Scientist: The target is bacterial ADP-ribosylation/crystallin J1, with this sequence: MNTTNTKTLYRPVGQAELDLIAASTWRRFPPRLDWQPIFYPVLTEEYAIFIAKQWNTKDPNSGFVGYVLQFDIDADYVQQFPVQNVGGPESLELWVPAEELETFNDQIVGTIQVIYEFRS

The starting nanobody, numbered sequentially along its chain, is: QVQLVESGGGLVQAGGSLRLSCAASGSYFFFKVMGWYRQAPGKQRELVAAISIAGGTKYGDFVKGRFTISRGNAKNTVYLQMNSLSVEDTAVYYCAAGFDLFNEDSFSYWGQGTQVTVSS

Backbone model:
Amino acid sequence: MNTTNTKTLYRPVGQAELDLIAASTWRRFPPRLDWQPIFYPVLTEEYAIFIAKQWNTKDPNSGFVGYVLQFDIDADYVQQFPVQNVGGPESLELWVPAEELETFNDQIVGTIQVIYEFRS
Amino acid sequence: QVQLVESGGGLVQAGGSLRLSCAASGSYFFFKVMGWYRQAPGKQRELVAAISIAGGTKYGDFVKGRFTISRGNAKNTVYLQMNSLSVEDTAVYYCAAGFDLFNEDSFSYWGQGTQVTVSS
Repeated sequence: MNTTNTKTLYRPVGQAELDLIAASTWRRFPPRLDWQPIFYPVLTEEYAIFIAKQWNTKDPNSGFVGYVLQFDIDADYVQQFPVQNVGGPESLELWVPAEELETFNDQIVGTIQVIYEFRS
Repeated sequence: QVQLVESGGGLVQAGGSLRLSCAASGSYFFFKVMGWYRQAPGKQRELVAAISIAGGTKYGDFVKGRFTISRGNAKNTVYLQMNSLSVEDTAVYYCAAGFDLFNEDSFSYWGQGTQVTVSS
């Protein structure tokens, strides 16, 4: 009997965030800065690619590189976070409170995967 | 191309108030963080205020409660209410924007600046 449902989510990141994720053995996202109250996983691969290609590669804080990460998370757990549209039709993300990020990380199934790398 | 346009600068007497506005154009999506920096002649550029899309704020230490950053109802619009101005507040004020500042070292987009001059 299959009782496990997962939801696939994405996150575009720069080099510094990627390095911290790698240091967690590809299992955890790092905590947010104290005035950054929201963690923003995205729902569509297209939106993650757009951000990584068009923003991260041009951002000095990202090291001028954009990675698209893919991960699976417990579907029942993640339903509590309403979907936010933050631009065009593919710009769908979740707003996860920073204080929930440790719990969010505990619900990740498997490892966080790098599926694209972009350099400009 | 993303453009940030500041307005509301000018000459004001010490003790007075000004309200700066900044609007971004050319962005397909909402910036996760917008803010204000200032630079006086012969000084380093310094953070005045920043605000996240979720409402968290940060202020430079010199602000001491005199300034308030807020987001406008329009997409990618921020304001800076400056009260109790003194001659030390004389500077060029720059609007800045970023998508997701994992580290606070730099914003990716900058306006051309608006002059604020406080007379005694």

Colleague: All structures and binding effects here are computed predictions rather than laboratory measurements.

Scientist: Is binding better after mutating the binder's F to S at position 30, F to Y at position 99 and D to S at position 100, or not?

Colleague: It's predicted to be far worse, so the starting design remains the current lead. There, binder F30 rests against target V86 and shares a backbone hydrogen bond with it, F99 packs against target W55, and D100 forms salt bridges with target R11 and R32. The mutant can't be placed reliably. Losing the charge that pairs with those arginines is a plausible cause, but the three mutations aren't separated.

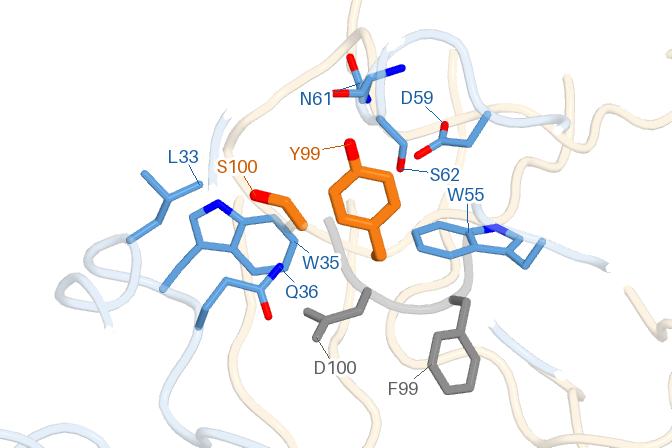
F to Y at position 99 and D to S at position 100, overlaid on the earlier pose, with old side chains gray, new ones orange and target residues, including W35, Q36 and W55, blue. In every panel, a dashed line is a polar contact in that particular model; the description keeps to bonds found in a majority of the models.

Scientist: Could K to F at position 58, F to H at position 102 and D to T at position 105 boost binding?

Colleague: No, they're expected to reduce it. In the current lead, K58 lies against target W35, F102 nestles among target A16, E17, L20 and P30, and D105 grazes target N61. The new pose is uncertain. A smaller, more polar histidine may suit that largely nonpolar patch less well, though any of the three could be responsible.

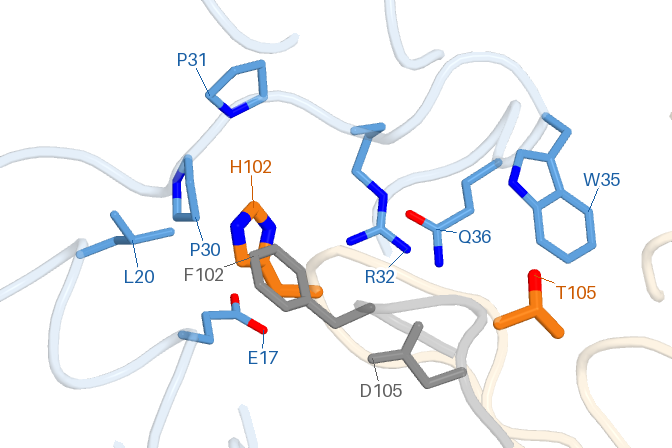
F to H at position 102 and D to T at position 105, with target E17, L20, P30 and W35.

Scientist: What does S to T at position 108 do to the binder's affinity?

Colleague: It lowers predicted affinity sharply. Binder S108 sits against target W55 and hydrogen-bonds to it, while the threonine design has no dependable pose. Threonine keeps the hydroxyl, so its extra methyl may crowd the site or strain the CDR3 loop.

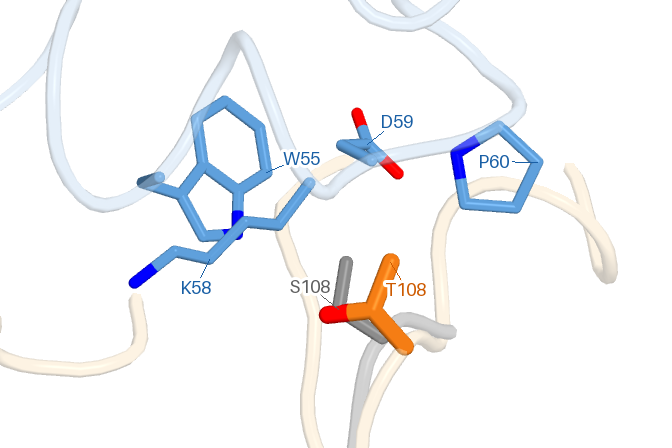
S to T at position 108, overlaid on the earlier pose, with target W55, K58 and D59.

Scientist: Any binding penalty from K to V at position 32?

Colleague: Yes, a large predicted penalty. K32, in the binder's CDR1, lies along target Y40 and forms a salt bridge with target E93. Valine is short and uncharged, so it can't make that bridge, which may explain why no convincing pose emerges.

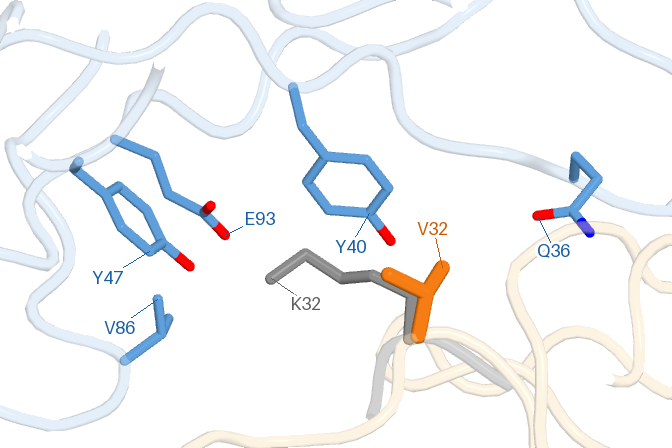
K to V at position 32, overlaid on the earlier pose, with target Y40 and E93.

Scientist: Is binding better after Y to I at position 28, F to R at position 30 and F to Y at position 99?

Colleague: Not better; it's predicted to be about unchanged, and the current lead stays. Binder Y28 packs against target G88 and P89, whereas isoleucine only skims G87 and G88. At position 30, arginine loses the packing against target V86 but keeps the backbone hydrogen bond. Y99 meets target I51 as well as W55, and binder L101 gains contact with target Q36. The gains and losses may cancel.

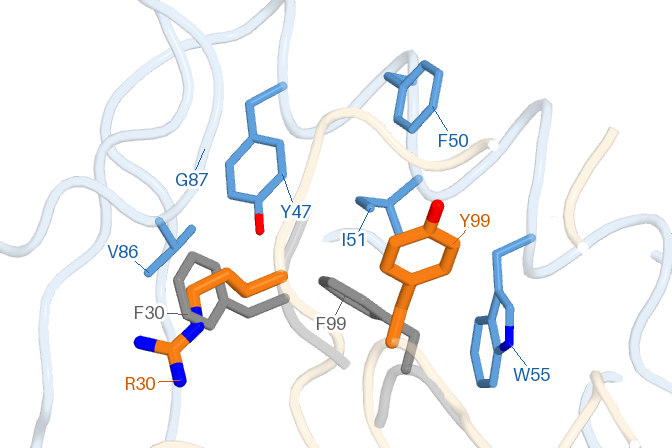
F to Y at position 99 and F to R at position 30, with target I51, W55 and V86.

Scientist: Could F to M at position 29 strengthen binding?

Colleague: No, predicted binding stays level, so it isn't kept. Methionine preserves phenylalanine's contact with target F50 and adds target Y47, while binder L101 again picks up target Q36. A flexible nonpolar chain seems an adequate substitute for the ring.

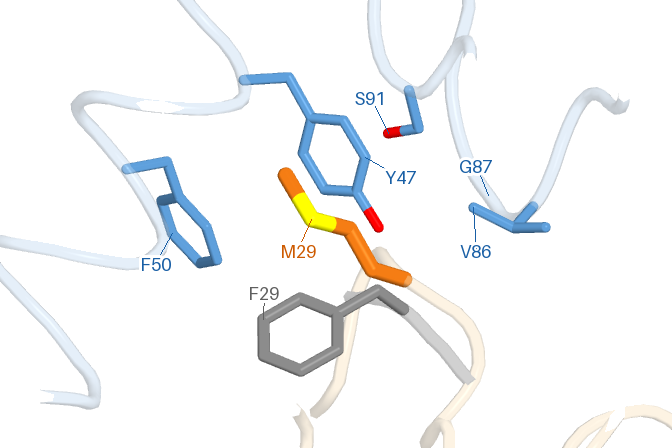
F to M at position 29, with target Y47 and F50.

Scientist: What does E to R at position 104 do to affinity?

Colleague: Nothing meaningful; computed affinity holds steady, and the current lead stands. The glutamate leans on target L33, and the arginine on target W35. Tolerating a charge reversal suggests that this CDR3 position has no essential charge pairing.

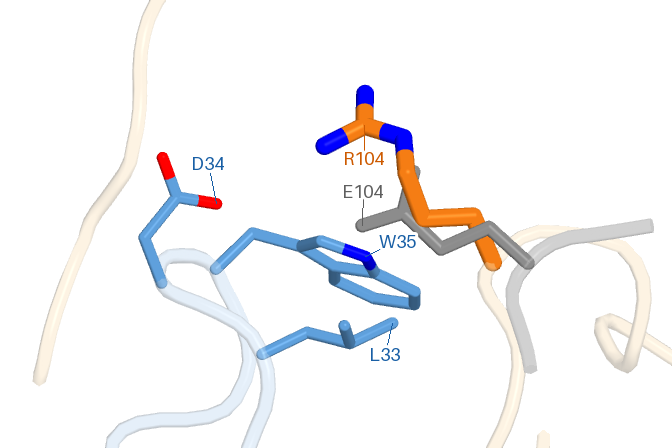
E to R at position 104, with target L33, D34 and W35.

Scientist: Any penalty from A to M at position 54?

Colleague: Yes, a heavy one is predicted. A54, in the binder's CDR2, fits against target I38, and the methionine design can't be positioned with confidence. There may be room here for only a small side chain.

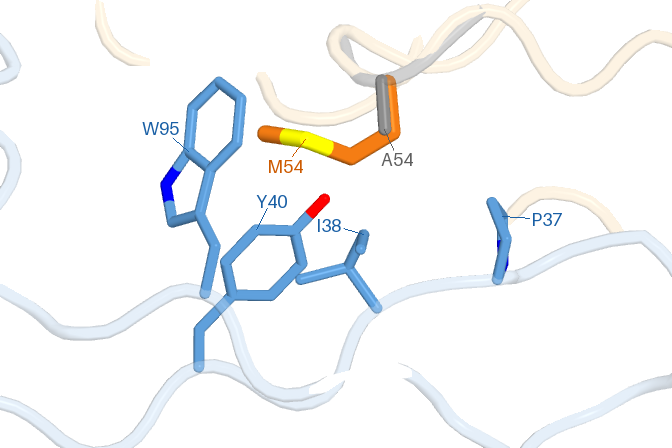
A to M at position 54, overlaid on the earlier pose, with target P37, I38 and W95.

Scientist: Is binding better after L to N at position 101, or not?

Colleague: Better, yes, by prediction, and this design becomes the current lead. Binder L101 uses its backbone to hydrogen-bond to target Q36, whereas asparagine bonds to the backbone of target N61. Nearby, binder D100 gains packing with target Y40, E104 with target N61, and D105 forms a hydrogen bond to target W35. A small polar amide may suit these surroundings and help CDR3 settle.

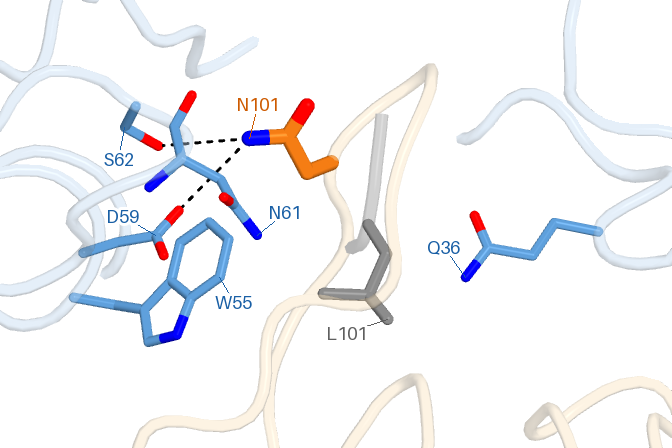
L to N at position 101, with target Q36, D59 and N61.

Scientist: With N101 in place, could S to G at position 108 boost binding?

Colleague: No, binding is expected to stay level, so serine stays. Glycine gives up the hydrogen bond to target W55 and hardly contacts it. That bond therefore looks dispensable, which supports the idea that threonine's problem is its branched bulk.

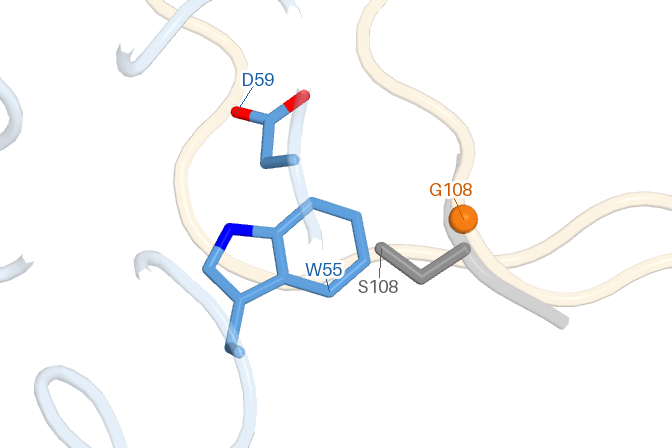
S to G at position 108, with target W55 and D59.

Scientist: What does N to S at position 103 do to affinity?

Colleague: Predicted affinity holds steady, and the mutation isn't adopted. The asparagine only brushes target L33. Serine makes a backbone hydrogen bond to target Q36, and both touches and hydrogen-bonds to target N61. However, binder N101 trades its bond to target N61 for one to Q36, F102 loses target A16, and E104 loses target N61. The loop seems to redistribute its contacts without a net gain.

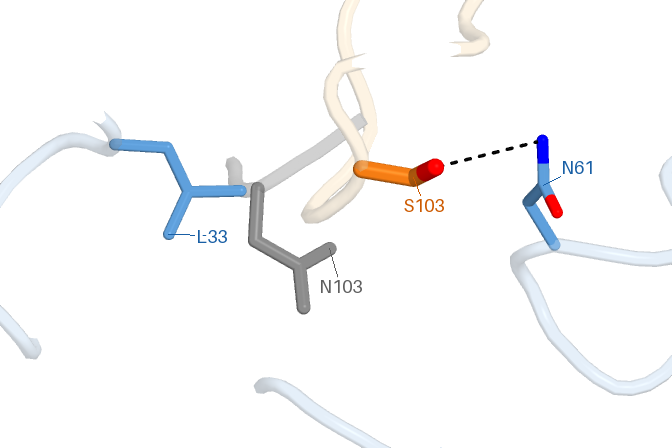
N to S at position 103, with target L33 and N61.

Scientist: Any binding penalty from K to L at position 32?

Colleague: Yes, a severe one in the prediction. In the current lead, K32 hydrogen-bonds to target Y47 besides engaging target Y40 and E93. Leucine yields no trustworthy pose. It offers more nonpolar surface than valine, but that apparently can't replace the charged tip.

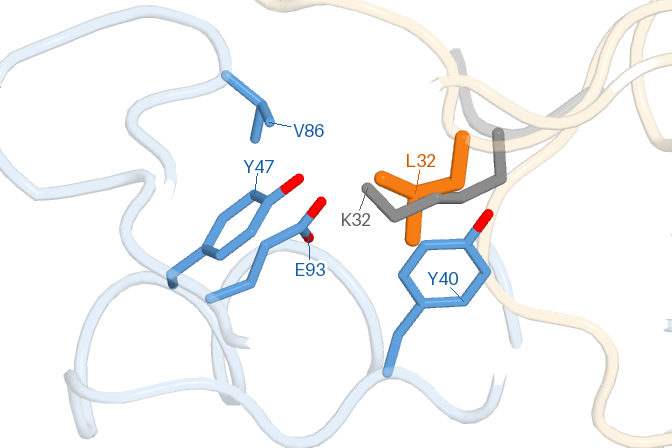
K to L at position 32, with target Y40, Y47 and E93.

Scientist: And is binding better after K to N at position 32?

Colleague: No, it's predicted to be much worse, again with an unresolved pose, so lysine stays. Asparagine can hydrogen-bond, but it is short and neutral. Together, the three replacements suggest that the site needs both reach along target Y40 and a positive charge for target E93.

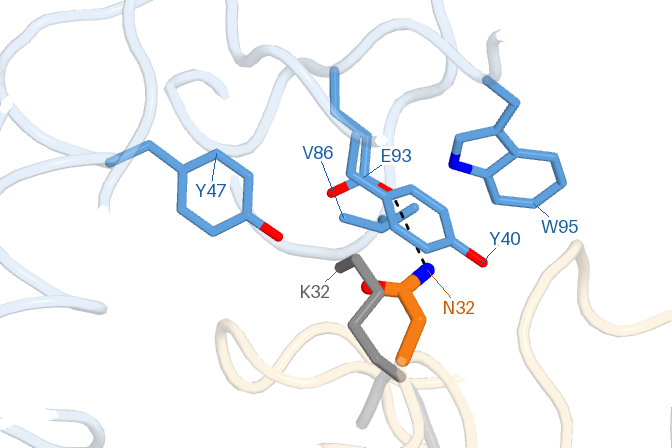
K to N at position 32, with target Y40, Y47, E93 and W95.

Scientist: Could G to E at position 56 boost binding?

Colleague: No, it reduces predicted binding and is dropped. This CDR2 glycine scarcely reaches target W35, while glutamate packs against target P37. CDR3 changes too: binder N101 switches its bond from target N61 to Q36, N103 engages target N61 as E104 lets go, and D105 loses its bond to target W35. These exchanges don't clearly explain the decline.

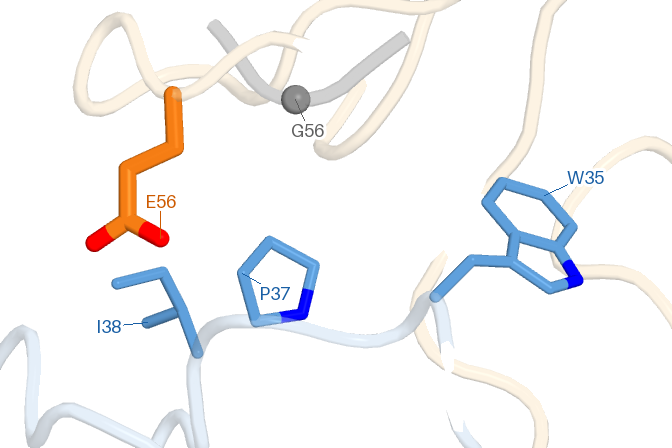
G to E at position 56, with target W35, P37 and I38.

Scientist: What do F to E at position 29, F to A at position 31 and E to T at position 104 do to affinity?

Colleague: They raise predicted affinity greatly, and all three join N101 in the current lead. Binder F29 packs against target Y47, F50 and S91, whereas glutamate just grazes target V86 and G87. Binder F30 takes over target Y47 and F50, giving up its backbone bond with V86. F31 has no stable contact, but alanine there meets target W55, as does binder V2 in the framework. Position 104 leaves target N61 and only skims W35 and Q36. Binder K32 also loses its bond to target Y47, and I53 its contact with target V86. CDR1 may be seating itself better on the target's aromatic surface, but no single mutation can take the credit.

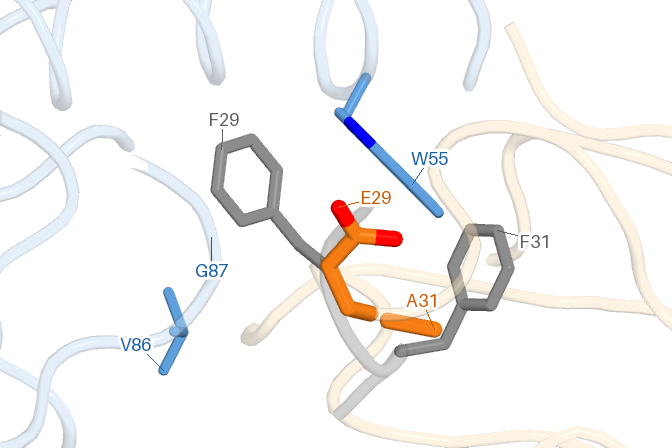
F to E at position 29 and F to A at position 31, with the old binder overlaid on the new pose beside target W55, V86 and G87.

Scientist: Any penalty from N to Q at position 101?

Colleague: Yes, a large computed penalty, so asparagine stays. In the current lead, N101 makes backbone hydrogen bonds to target R32 and Q36, while glutamine has only glancing contact with target R11 and Q36. The pose shifts: binder F30 loses target Y47, F50 and I51, and binder E29 moves onto target Y47 and F50 and bonds to S91. One extra methylene may be enough to unseat CDR3 and disturb CDR1.

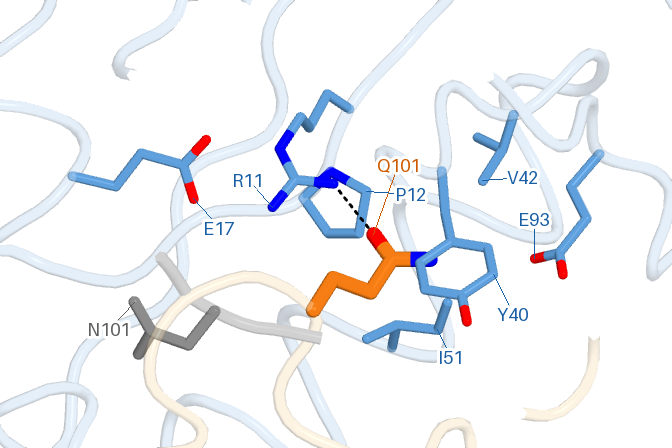
N to Q at position 101, with target R11, P12 and Y40.

Scientist: Is binding better after F to Y at position 99 on its own?

Colleague: Not better; the prediction is about the same, so phenylalanine stays. Either ring rests against target P12, I51 and W55, though with tyrosine, binder N101 loses its backbone bond to target Q36. The hydroxyl seems tolerated without adding anything.

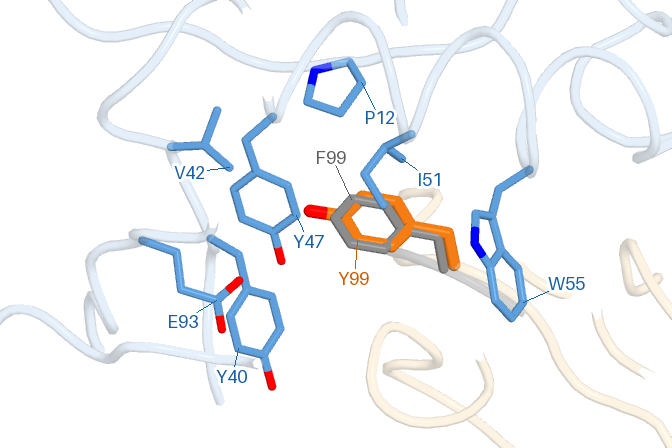
F to Y at position 99, with target P12, I51 and W55.

Scientist: Which design is best overall?

Colleague: The one combining F to E at position 29, F to A at position 31, L to N at position 101 and E to T at position 104. It's predicted to bind far better than the start, with a confidently modelled interface. Its sequence is: QVQLVESGGGLVQAGGSLRLSCAASGSYEFAKVMGWYRQAPGKQRELVAAISIAGGTKYGDFVKGRFTISRGNAKNTVYLQMNSLSVEDTAVYYCAAGFDNFNTDSFSYWGQGTQVTVSS

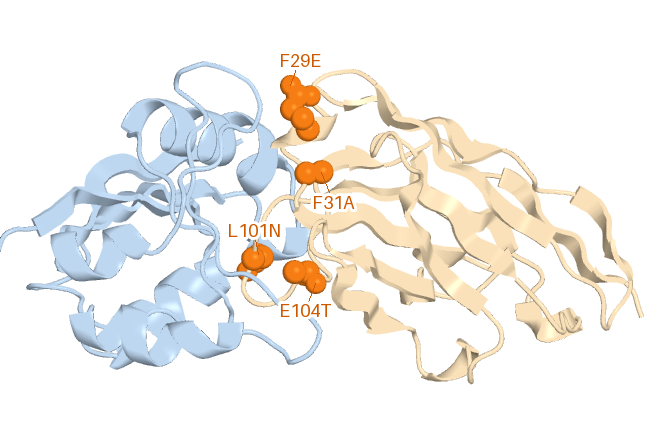
The final complex, with the target pale blue, the binder pale orange and side chains that differ from the start as orange spheres.

Scientist: So what does this target want from a binder?

Colleague: The predictions favor surrounding target W55, here with binder residues including F30, A31, F99, S108 and Y109. Aromatic rings cover the nonpolar patches: F30 on target Y47, F50 and I51, F or Y at position 99 on target P12 and I51, and F102 on target L20 and P30. Binder V33, A50 and K58 cover target W35. The charge pairs are binder K32 with target E93, and binder D100 with target R11 and R32. The case for K32 is strong, while positions 30, 31, 58, 100 and 102 change only in combinations.

The predictions also favor a compact asparagine at binder position 101 over leucine or glutamine, alanine at 54, and serine or glycine at 108. Positions 103 and 104 look more forgiving. They argue against neutral replacements for K32, glutamate at 56, and extra bulk at 54 or 108, where small side chains appear to fit best.